# Fitting a minibinder to a helical face of a DUF433 protein

How can a small protein cover a surface where greasy side chains lie right beside charged ones? Burying leucine is favorable, but burying glutamate or arginine costs hydration that a partner must repay. That was the problem posed by our target, a bacterial DUF433 domain-containing protein.

The target sequence: MTLNDRASYEIRIVRDPRILAGKPVVKGTRVPVEIVLAKLAENPNVDELFADYPRLTIEDVKACLEYARTLVEHSGRRRRIGGLAGA

The starting minibinder, 92 residues long: MSSESESEEEREILRKILGALRALFLYLLNNGPEFSPPVRRRLMSSYEDLREEIENFDEEEFEEVLRKVQRFFDELQKVMEIAKKKKKKKKS

Predicted structure:
Amino acid sequence: MTLNDRASYEIRIVRDPRILAGKPVVKGTRVPVEIVLAKLAENPNVDELFADYPRLTIEDVKACLEYARTLVEHSGRRRRIGGLAGA
Amino acid sequence: MSSESESEEEREILRKILGALRALFLYLLNNGPEFSPPVRRRLMSSYEDLREEIENFDEEEFEEVLRKVQRFFDELQKVMEIAKKKKKKKKS
């Protein structure tokens, strides 16, 4: 278990009910994780992302990816259990 | 509303994550000259595989593509950690 991996996204991605109704945002920027990912999926040039959001860093991008990966992993697992029960 | 609709959402999310990982990889290639040539070739090959799989994967392949995405991400994290350590030693 590496503390650095957990600290990488858990301290960089925050939820605040006062910010976008609690959507996950990059700490200190108010930029939603979903916006970071959507922009990079549309345009893989990270330097253009940084021009639009100059407070973002490459570590923030990594944190967004780590966060999103865990959401997809959990979603797929729950979906499988539910789908098998209904068939 | 159906399982097909949620599967479509999961594919869209995976495409976004894969696209963002591609962006991270390209960024590191352009701004991280500390990749060794064998590591760069391995990551380039993985990137090309993922690029094609995002275009052609089936629902049955979703979890396999996800595992490949995780593996690719793990490899990028290892490269980033090595680069950070070399940067710190160079400065210290």
């Amino acid at each position: 278990m590496t503390l650095n991996d957990r600290a990488s996204y858990e301290i960089r991605i925050v939820r605040d009910p006062r910010i976008l109704a609690g959507k996950p945002v990059v700490k200190g920027t108010r930029v939603p994780v979903e916006i970071v990912l959507a922009k990079l999926a549309e345009n893989p040039n990270v330097d253009e992302l940084f021009a639009d959001y100059p407070r973002l860093t490459i570590e923030d991008v990594k944190a967004c990816l780590e966060y999103a990966r865990t959401l997809v992993e959990h979603s797929g697992r729950r979906r499988r259990i539910g789908g098998l029960a209904g068939a | 509303m159906s399982s097909e609709s949620e599967s479509e959402e999961e594919r869209e999310i995976l495409r976004k994550i894969l696209g963002a990982l591609r962006a991270l990889f390209l960024y590191l290639l352009n701004n991280g000259p500390e990749f060794s040539p064998p590591v760069r070739r391995r990551l380039m090959s993985s990137y090309e595989d993922l690029r094609e799989e995002i275009e052609n994967f089936d629902e049955e392949e979703f979890e396999e593509v996800l595992r490949k995405v995780q593996r690719f991400f793990d490899e990028l994290q290892k490269v980033m950690e090595i680069a950070k350590k070399k940067k710190k030693k160079k400065k210290s």

The binder's helix 1 lay across the target's Leu40, Pro44, Ile58 and Leu65, while helix 3 followed the target's Lys62, Glu66, Arg69 and Val72. All structures and effects on binding came from computational prediction, and none was measured. Each design was made from, and compared with, the best so far, which I will call the template. Substitutions always refer to the binder.

## The facing sides of helices 1 and 3

We began with Asp74Arg, at a helix 3 residue with no stable target contact. This charge reversal was predicted to be damaging. The arginine found no partner, and the binder's Lys16 lost contact with the target's Ala41. A positive charge may be unwelcome on a helix facing the target's Arg69.

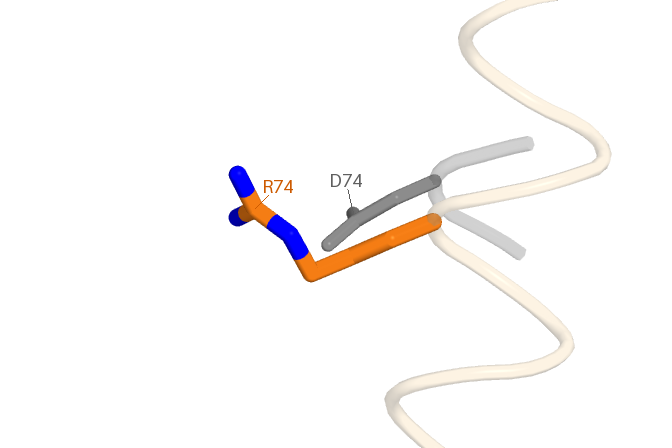
Asp74Arg, with the old side chain gray and the new one orange; target residues, blue in these close-ups, are too distant to appear. In every panel, a dashed line is a polar contact in that particular model; some don't hold up in repeat predictions, and the text doesn't count them.

Next came Glu10Gln, Gly19Ser and Ala20Ile in helix 1. Glu10 had grazed the target's Arg79, Gly19 had brushed its Leu40 and Ala41, and Ala20 had nestled against its Leu40 and Leu65. The combination was expected to hurt badly, and no reliable binding pose emerged. Crowding at position 20 was a plausible cause, though not an isolated one.

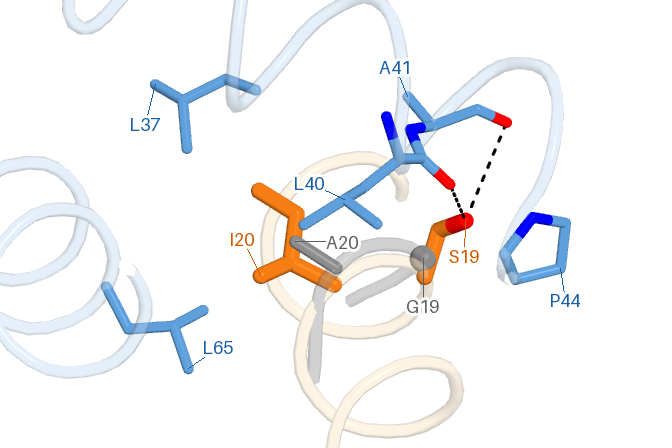
Ala20Ile and Gly19Ser beside the target's Leu37, Leu40, Ala41 and Leu65.

Phe73Ser replaced a helix 3 ring that had rested on the target's Leu65, Glu66 and Arg69. The prediction was that it would hurt. Serine made no lasting contact, probably because it was too short to reach that surface.

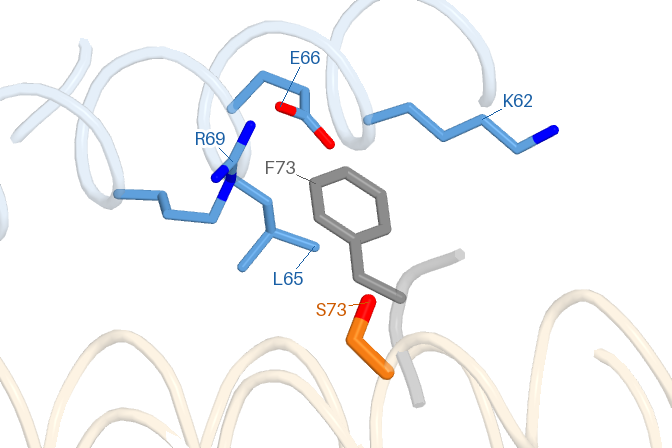
Phe73Ser opposite the target's Leu65, Glu66 and Arg69.

Another design combined Glu6Asp, Lys16Ile and Leu21Ala in helix 1. Glu6 had no regular partner, Lys16 had touched the target's Ala41, and Leu21 its Leu65. These were predicted to be severely damaging, and the binder's placement became uncertain. Trimming Leu21 may have uncovered hydrophobic surface, although the other substitutions could have contributed.

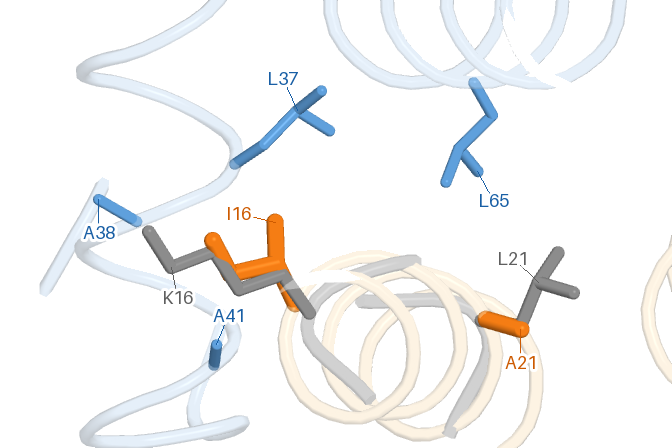
Lys16Ile and Leu21Ala near the target's Ala38, Ala41 and Leu65.

Asn31Asp added a charge to a helix 1 position that had no persistent target contact. It was expected to hurt. Aspartate likewise made none, while the binder's Met80 shifted from the target's Lys62 to its Ile58. Repulsion from the target's nearby Asp47 was possible, but the contacts did not explain the result.

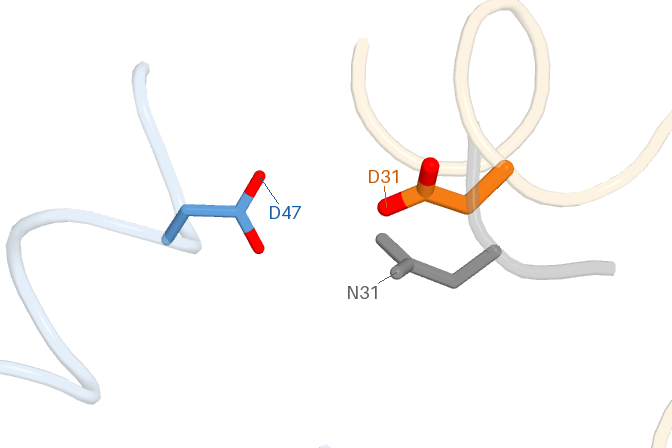
Asn31Asp near the target's Asp47.

We then had Glu10Asn, Ile17Thr and Met80Leu, at residues that had, respectively, skimmed the target's Arg79, leaned on its Ala68 and lain against its Lys62. Together they were predicted to be damaging, with no trustworthy pose. Threonine may have been too small and polar to replace isoleucine in helix 1, though its effect could not be separated.

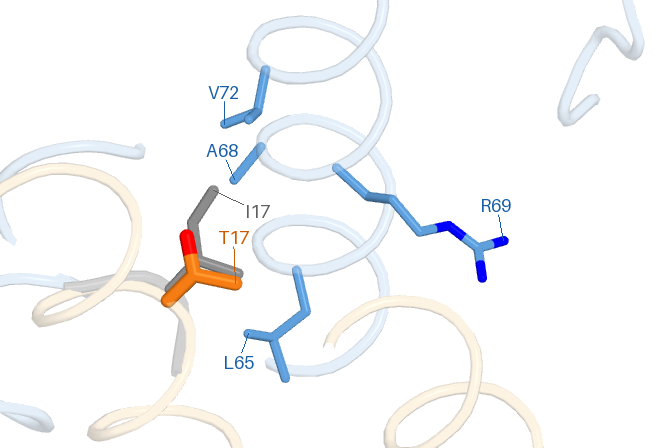
Ile17Thr facing the target's Leu65, Ala68 and Val72.

Glu10Asp, Leu24Val and Leu66Met followed. Glu10 had only grazed the target's Arg79, whereas Leu24 had bridged its Ile58 and Leu65, and Leu66 had covered its Val72. This set was expected to hurt, and the pose was unresolved. Valine, shorter and less comfortable in a helix than leucine, may have weakened the central packing.

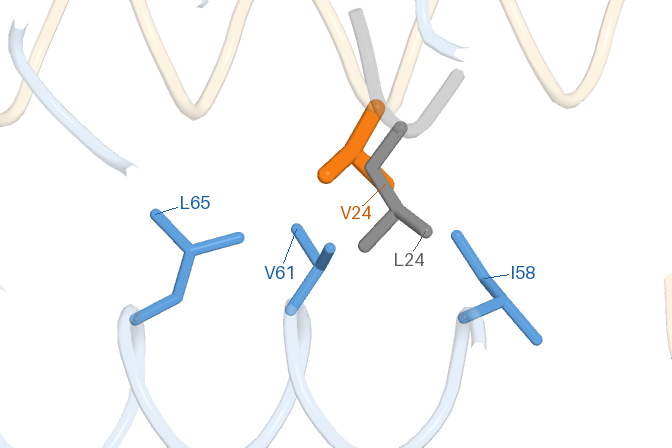
Leu24Val beside the target's Ile58, Val61 and Leu65.

## The rim and the hydrophobic patch

Glu63Trp altered a helix 3 residue that had just reached the target's Gly76. It was predicted to be tolerated, with no clear gain, so the template stayed. Tryptophan spread over the target's Glu73, Gly76 and Arg77. The binder's Ala20 gained the target's Leu37, while its Lys16 lost the target's Ala41. Extra contact at this polar rim apparently earned little.

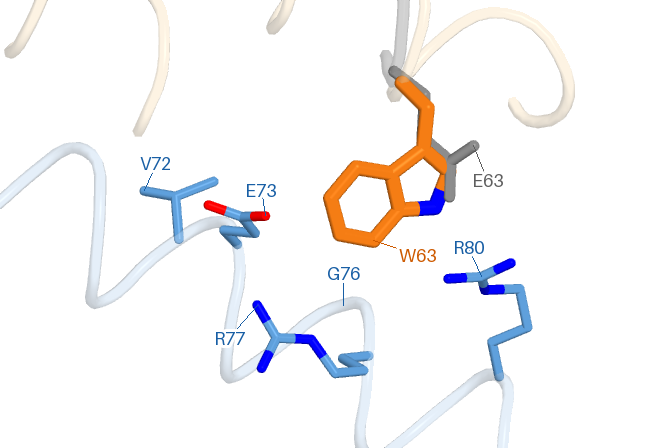
Glu63Trp with the target's Glu73, Gly76 and Arg77.

Ala20Val, Leu24Tyr and Leu26Trp enlarged side chains along helix 1. On the target, Ala20 had met Leu40 and Leu65, Leu24 had met Ile58 and Leu65, and Leu26 had met Pro44. The design was predicted to be damaging and had no dependable pose. The combined bulk perhaps held the helix off the surface.

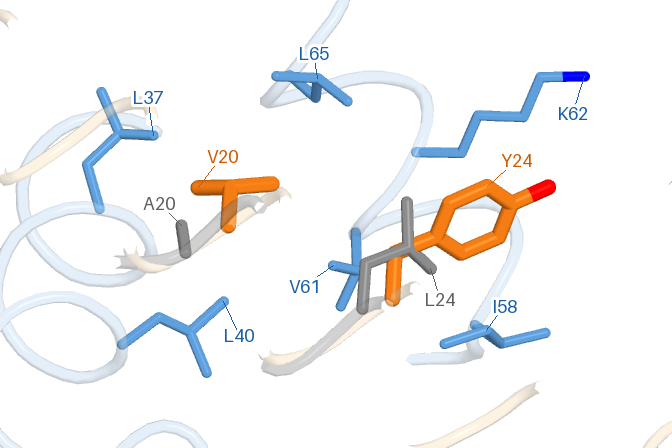
Ala20Val and Leu24Tyr among the target's Leu40, Ile58 and Leu65.

Then came Glu6Met, Ala20Met and Met80Tyr. Glu6 had been free of steady contacts, Ala20 had sat against the target's Leu40 and Leu65, and Met80 against its Lys62. These were expected to hurt greatly, and no convincing complex formed. Every enlargement of Ala20 had accompanied a predicted loss, suggesting a tight space, although none was tested alone.

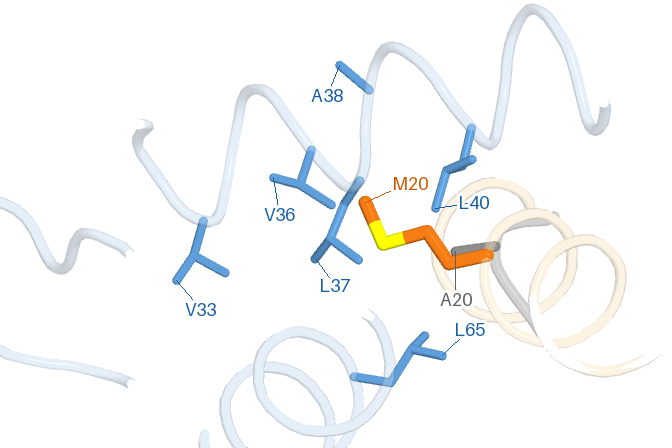
Ala20Met, overlaid on the template's pose, among the target's Leu37, Leu40 and Leu65.

Lys16Gln removed the charge from a helix 1 side chain touching the target's Ala41. The prediction was essentially neutral, and the substitution was not kept. Glutamine settled against the target's Ala38, and the binder's Leu66 picked up the target's Glu73. The positive charge therefore seemed dispensable.

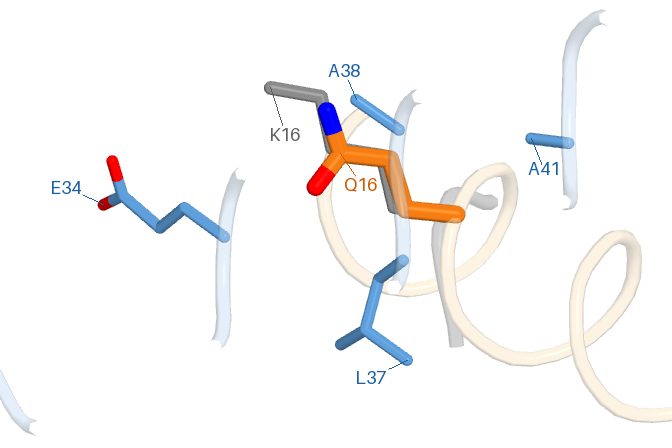
Lys16Gln near the target's Ala38 and Ala41.

Ala23Tyr was paired with Gln70Met. Ala23, in helix 1, had tucked against the target's Leu40 and Pro44, and Gln70, in helix 3, against its Arg69. The pair was predicted to be highly damaging, leaving the pose undetermined. An aromatic ring may not have fitted the alanine's space, though methionine could have shared responsibility.

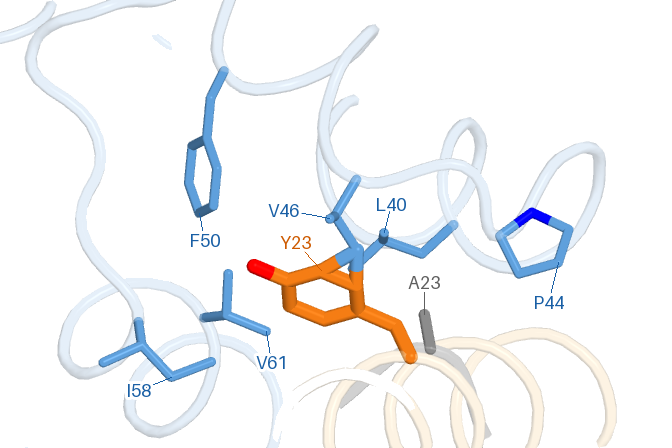
Ala23Tyr among the target's Leu40, Pro44, Val46 and Phe50.

Leu26Ile reshaped a helix 1 residue resting on the target's Pro44. It was predicted to be tolerated, without improving on the template. Isoleucine no longer held that contact, which suggested that this edge interaction contributed little.

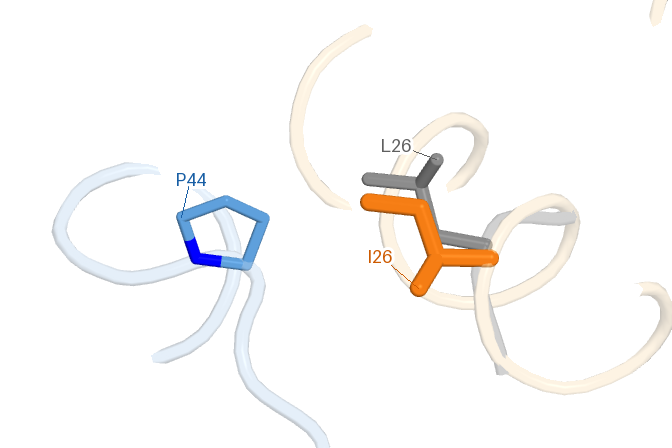
Leu26Ile near the target's Pro44.

Glu63Ile returned to the helix 3 residue that had brushed the target's Gly76. This substitution was expected to hurt severely, and no reliable pose remained. Since tryptophan had been tolerated, neither size nor loss of charge explained it. Branching close to the helix backbone might have mattered, but the contacts offered no answer.

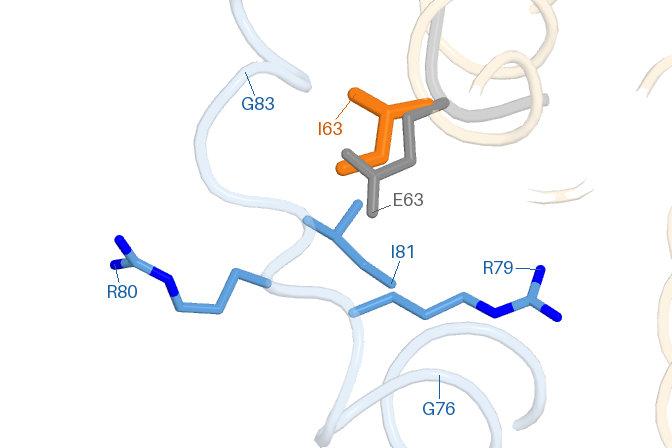
Glu63Ile near the target's Gly76, Arg79 and Arg80.

## Helix 3 and the charged stripe

Phe73Gln revisited the ring lying on the target's Leu65, Glu66 and Arg69. It was predicted to be advantageous and became the template. Glutamine retained contact with Leu65 and hydrogen-bonded to that residue's backbone. Unlike serine, it apparently had the reach to cover this spot, and unlike phenylalanine, it offered a polar tip.

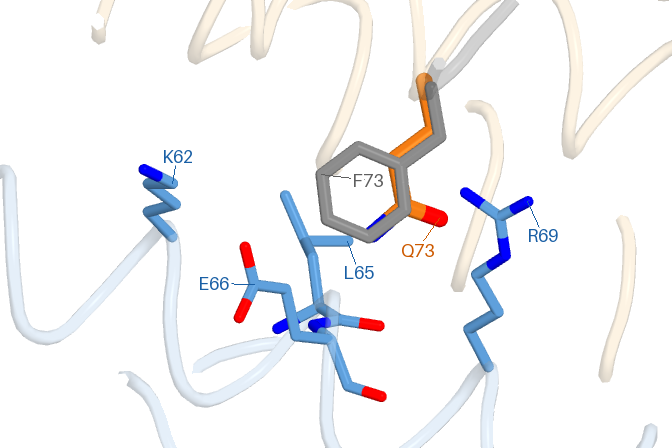
Phe73Gln facing the target's Leu65, Glu66 and Arg69.

Onto this template went Glu6Leu, Glu10Arg and Lys84Met. Neither glutamate now had a steady partner, and Lys84 sat near the like charge of the target's Lys62. The design was expected to hurt and was set aside. Leu6 found no partner, Arg10 grazed the target's Ser75 and Gly76, and Met84 brushed its Glu59. The binder's Ile13, Leu14 and Phe62 gained contact with the target's Val72, but its Gln70 lost a hydrogen bond to the target's Glu73. Exchanging acidic residues for leucine and arginine near the target's arginine-rich tail may have outweighed the added packing.

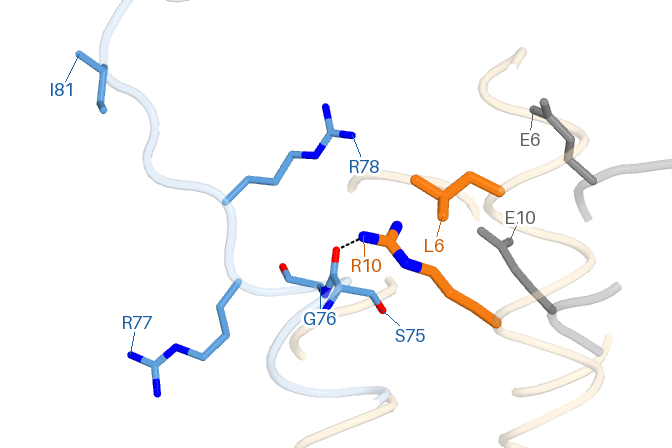
Glu10Arg and Glu6Leu near the target's Ser75, Gly76, Arg77 and Arg78.

Pro37Glu, Leu66Phe and Gln77Asn came together. Pro37, in helix 2, had no stable target contact. In helix 3, Leu66 had touched the target's Val72 and Gln77 had hydrogen-bonded to its Glu66. The set was expected to help, and all were carried forward. Glu37 stayed unengaged, Asn77 preserved the hydrogen bond, and Phe66 spanned the target's Arg69, Val72 and Glu73. The binder's Phe62 also regained Val72 on the target. Broader aromatic coverage was a likely contributor, although no design isolated it.

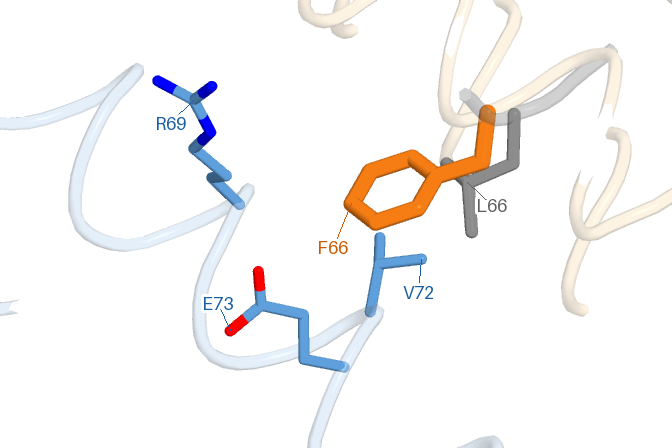
Leu66Phe against the target's Arg69, Val72 and Glu73.

Glu59Ala and Gln70Ser shortened side chains in helix 3. The binder's Glu59 had no regular partner, while Gln70 had lain against the target's Arg69 and hydrogen-bonded to its Glu73. The pair was predicted to be advantageous and entered the template. Ala59 just reached the target's Arg77, Ser70 made a backbone hydrogen bond with its Arg69, and the binder's Gln73 now nestled against both Leu65 and Arg69 of the target. Shorter side chains perhaps let the helix seat more closely, though their contributions could not be separated.

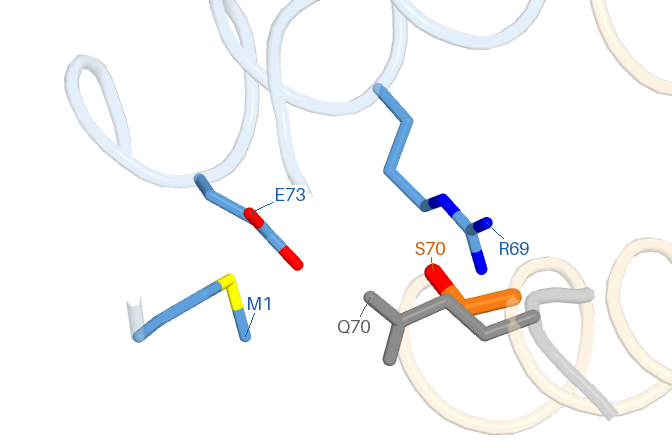
Gln70Ser beside the target's Arg69 and Glu73.

## The whole interface

That design was the best overall, predicted to bind far better than the start and with a confidently modelled interface. It carried Pro37Glu, Glu59Ala, Leu66Phe, Gln70Ser, Phe73Gln and Gln77Asn.

Its sequence: MSSESESEEEREILRKILGALRALFLYLLNNGPEFSEPVRRRLMSSYEDLREEIENFDAEEFEEVFRKVSRFQDELNKVMEIAKKKKKKKKS

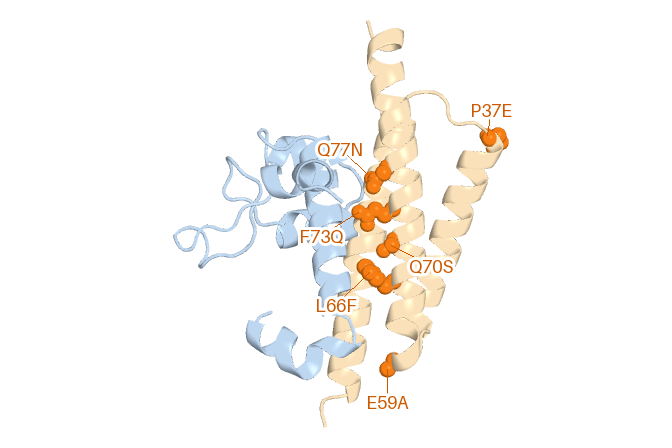
The final complex, with the target pale blue, the binder pale orange and side chains that differ from the start as orange spheres.

On helix 1, the predictions favored keeping the original hydrophobic face. Small alanines at 20 and 23 fitted against the target's Leu37, Leu40, Pro44 and Leu65, while Ile17, Leu21, Leu24 and Tyr27 covered its Ala68, Leu65, Ile58 and Val46. Positions 16 and 26 allowed some variation.

On helix 3, they favored aromatic rings at 62 and 66 over the target's Val72, a small serine at 70, and amides at 73 and 77. Gln73 reached the target's Leu65 backbone, and both amides hydrogen-bonded to its Glu66. The binder's Met80 covered the target's Ile58 and Lys62, while its Asp74 and Lys84 formed salt bridges with the target's Arg69 and Glu59, respectively.

The predictions argued against serine at 73, arginine at 74, aspartate at 31 and isoleucine at 63. More tentatively, since those substitutions came in groups, they discouraged enlarging the alanines at 20 and 23 or shrinking the hydrophobic side chains around them.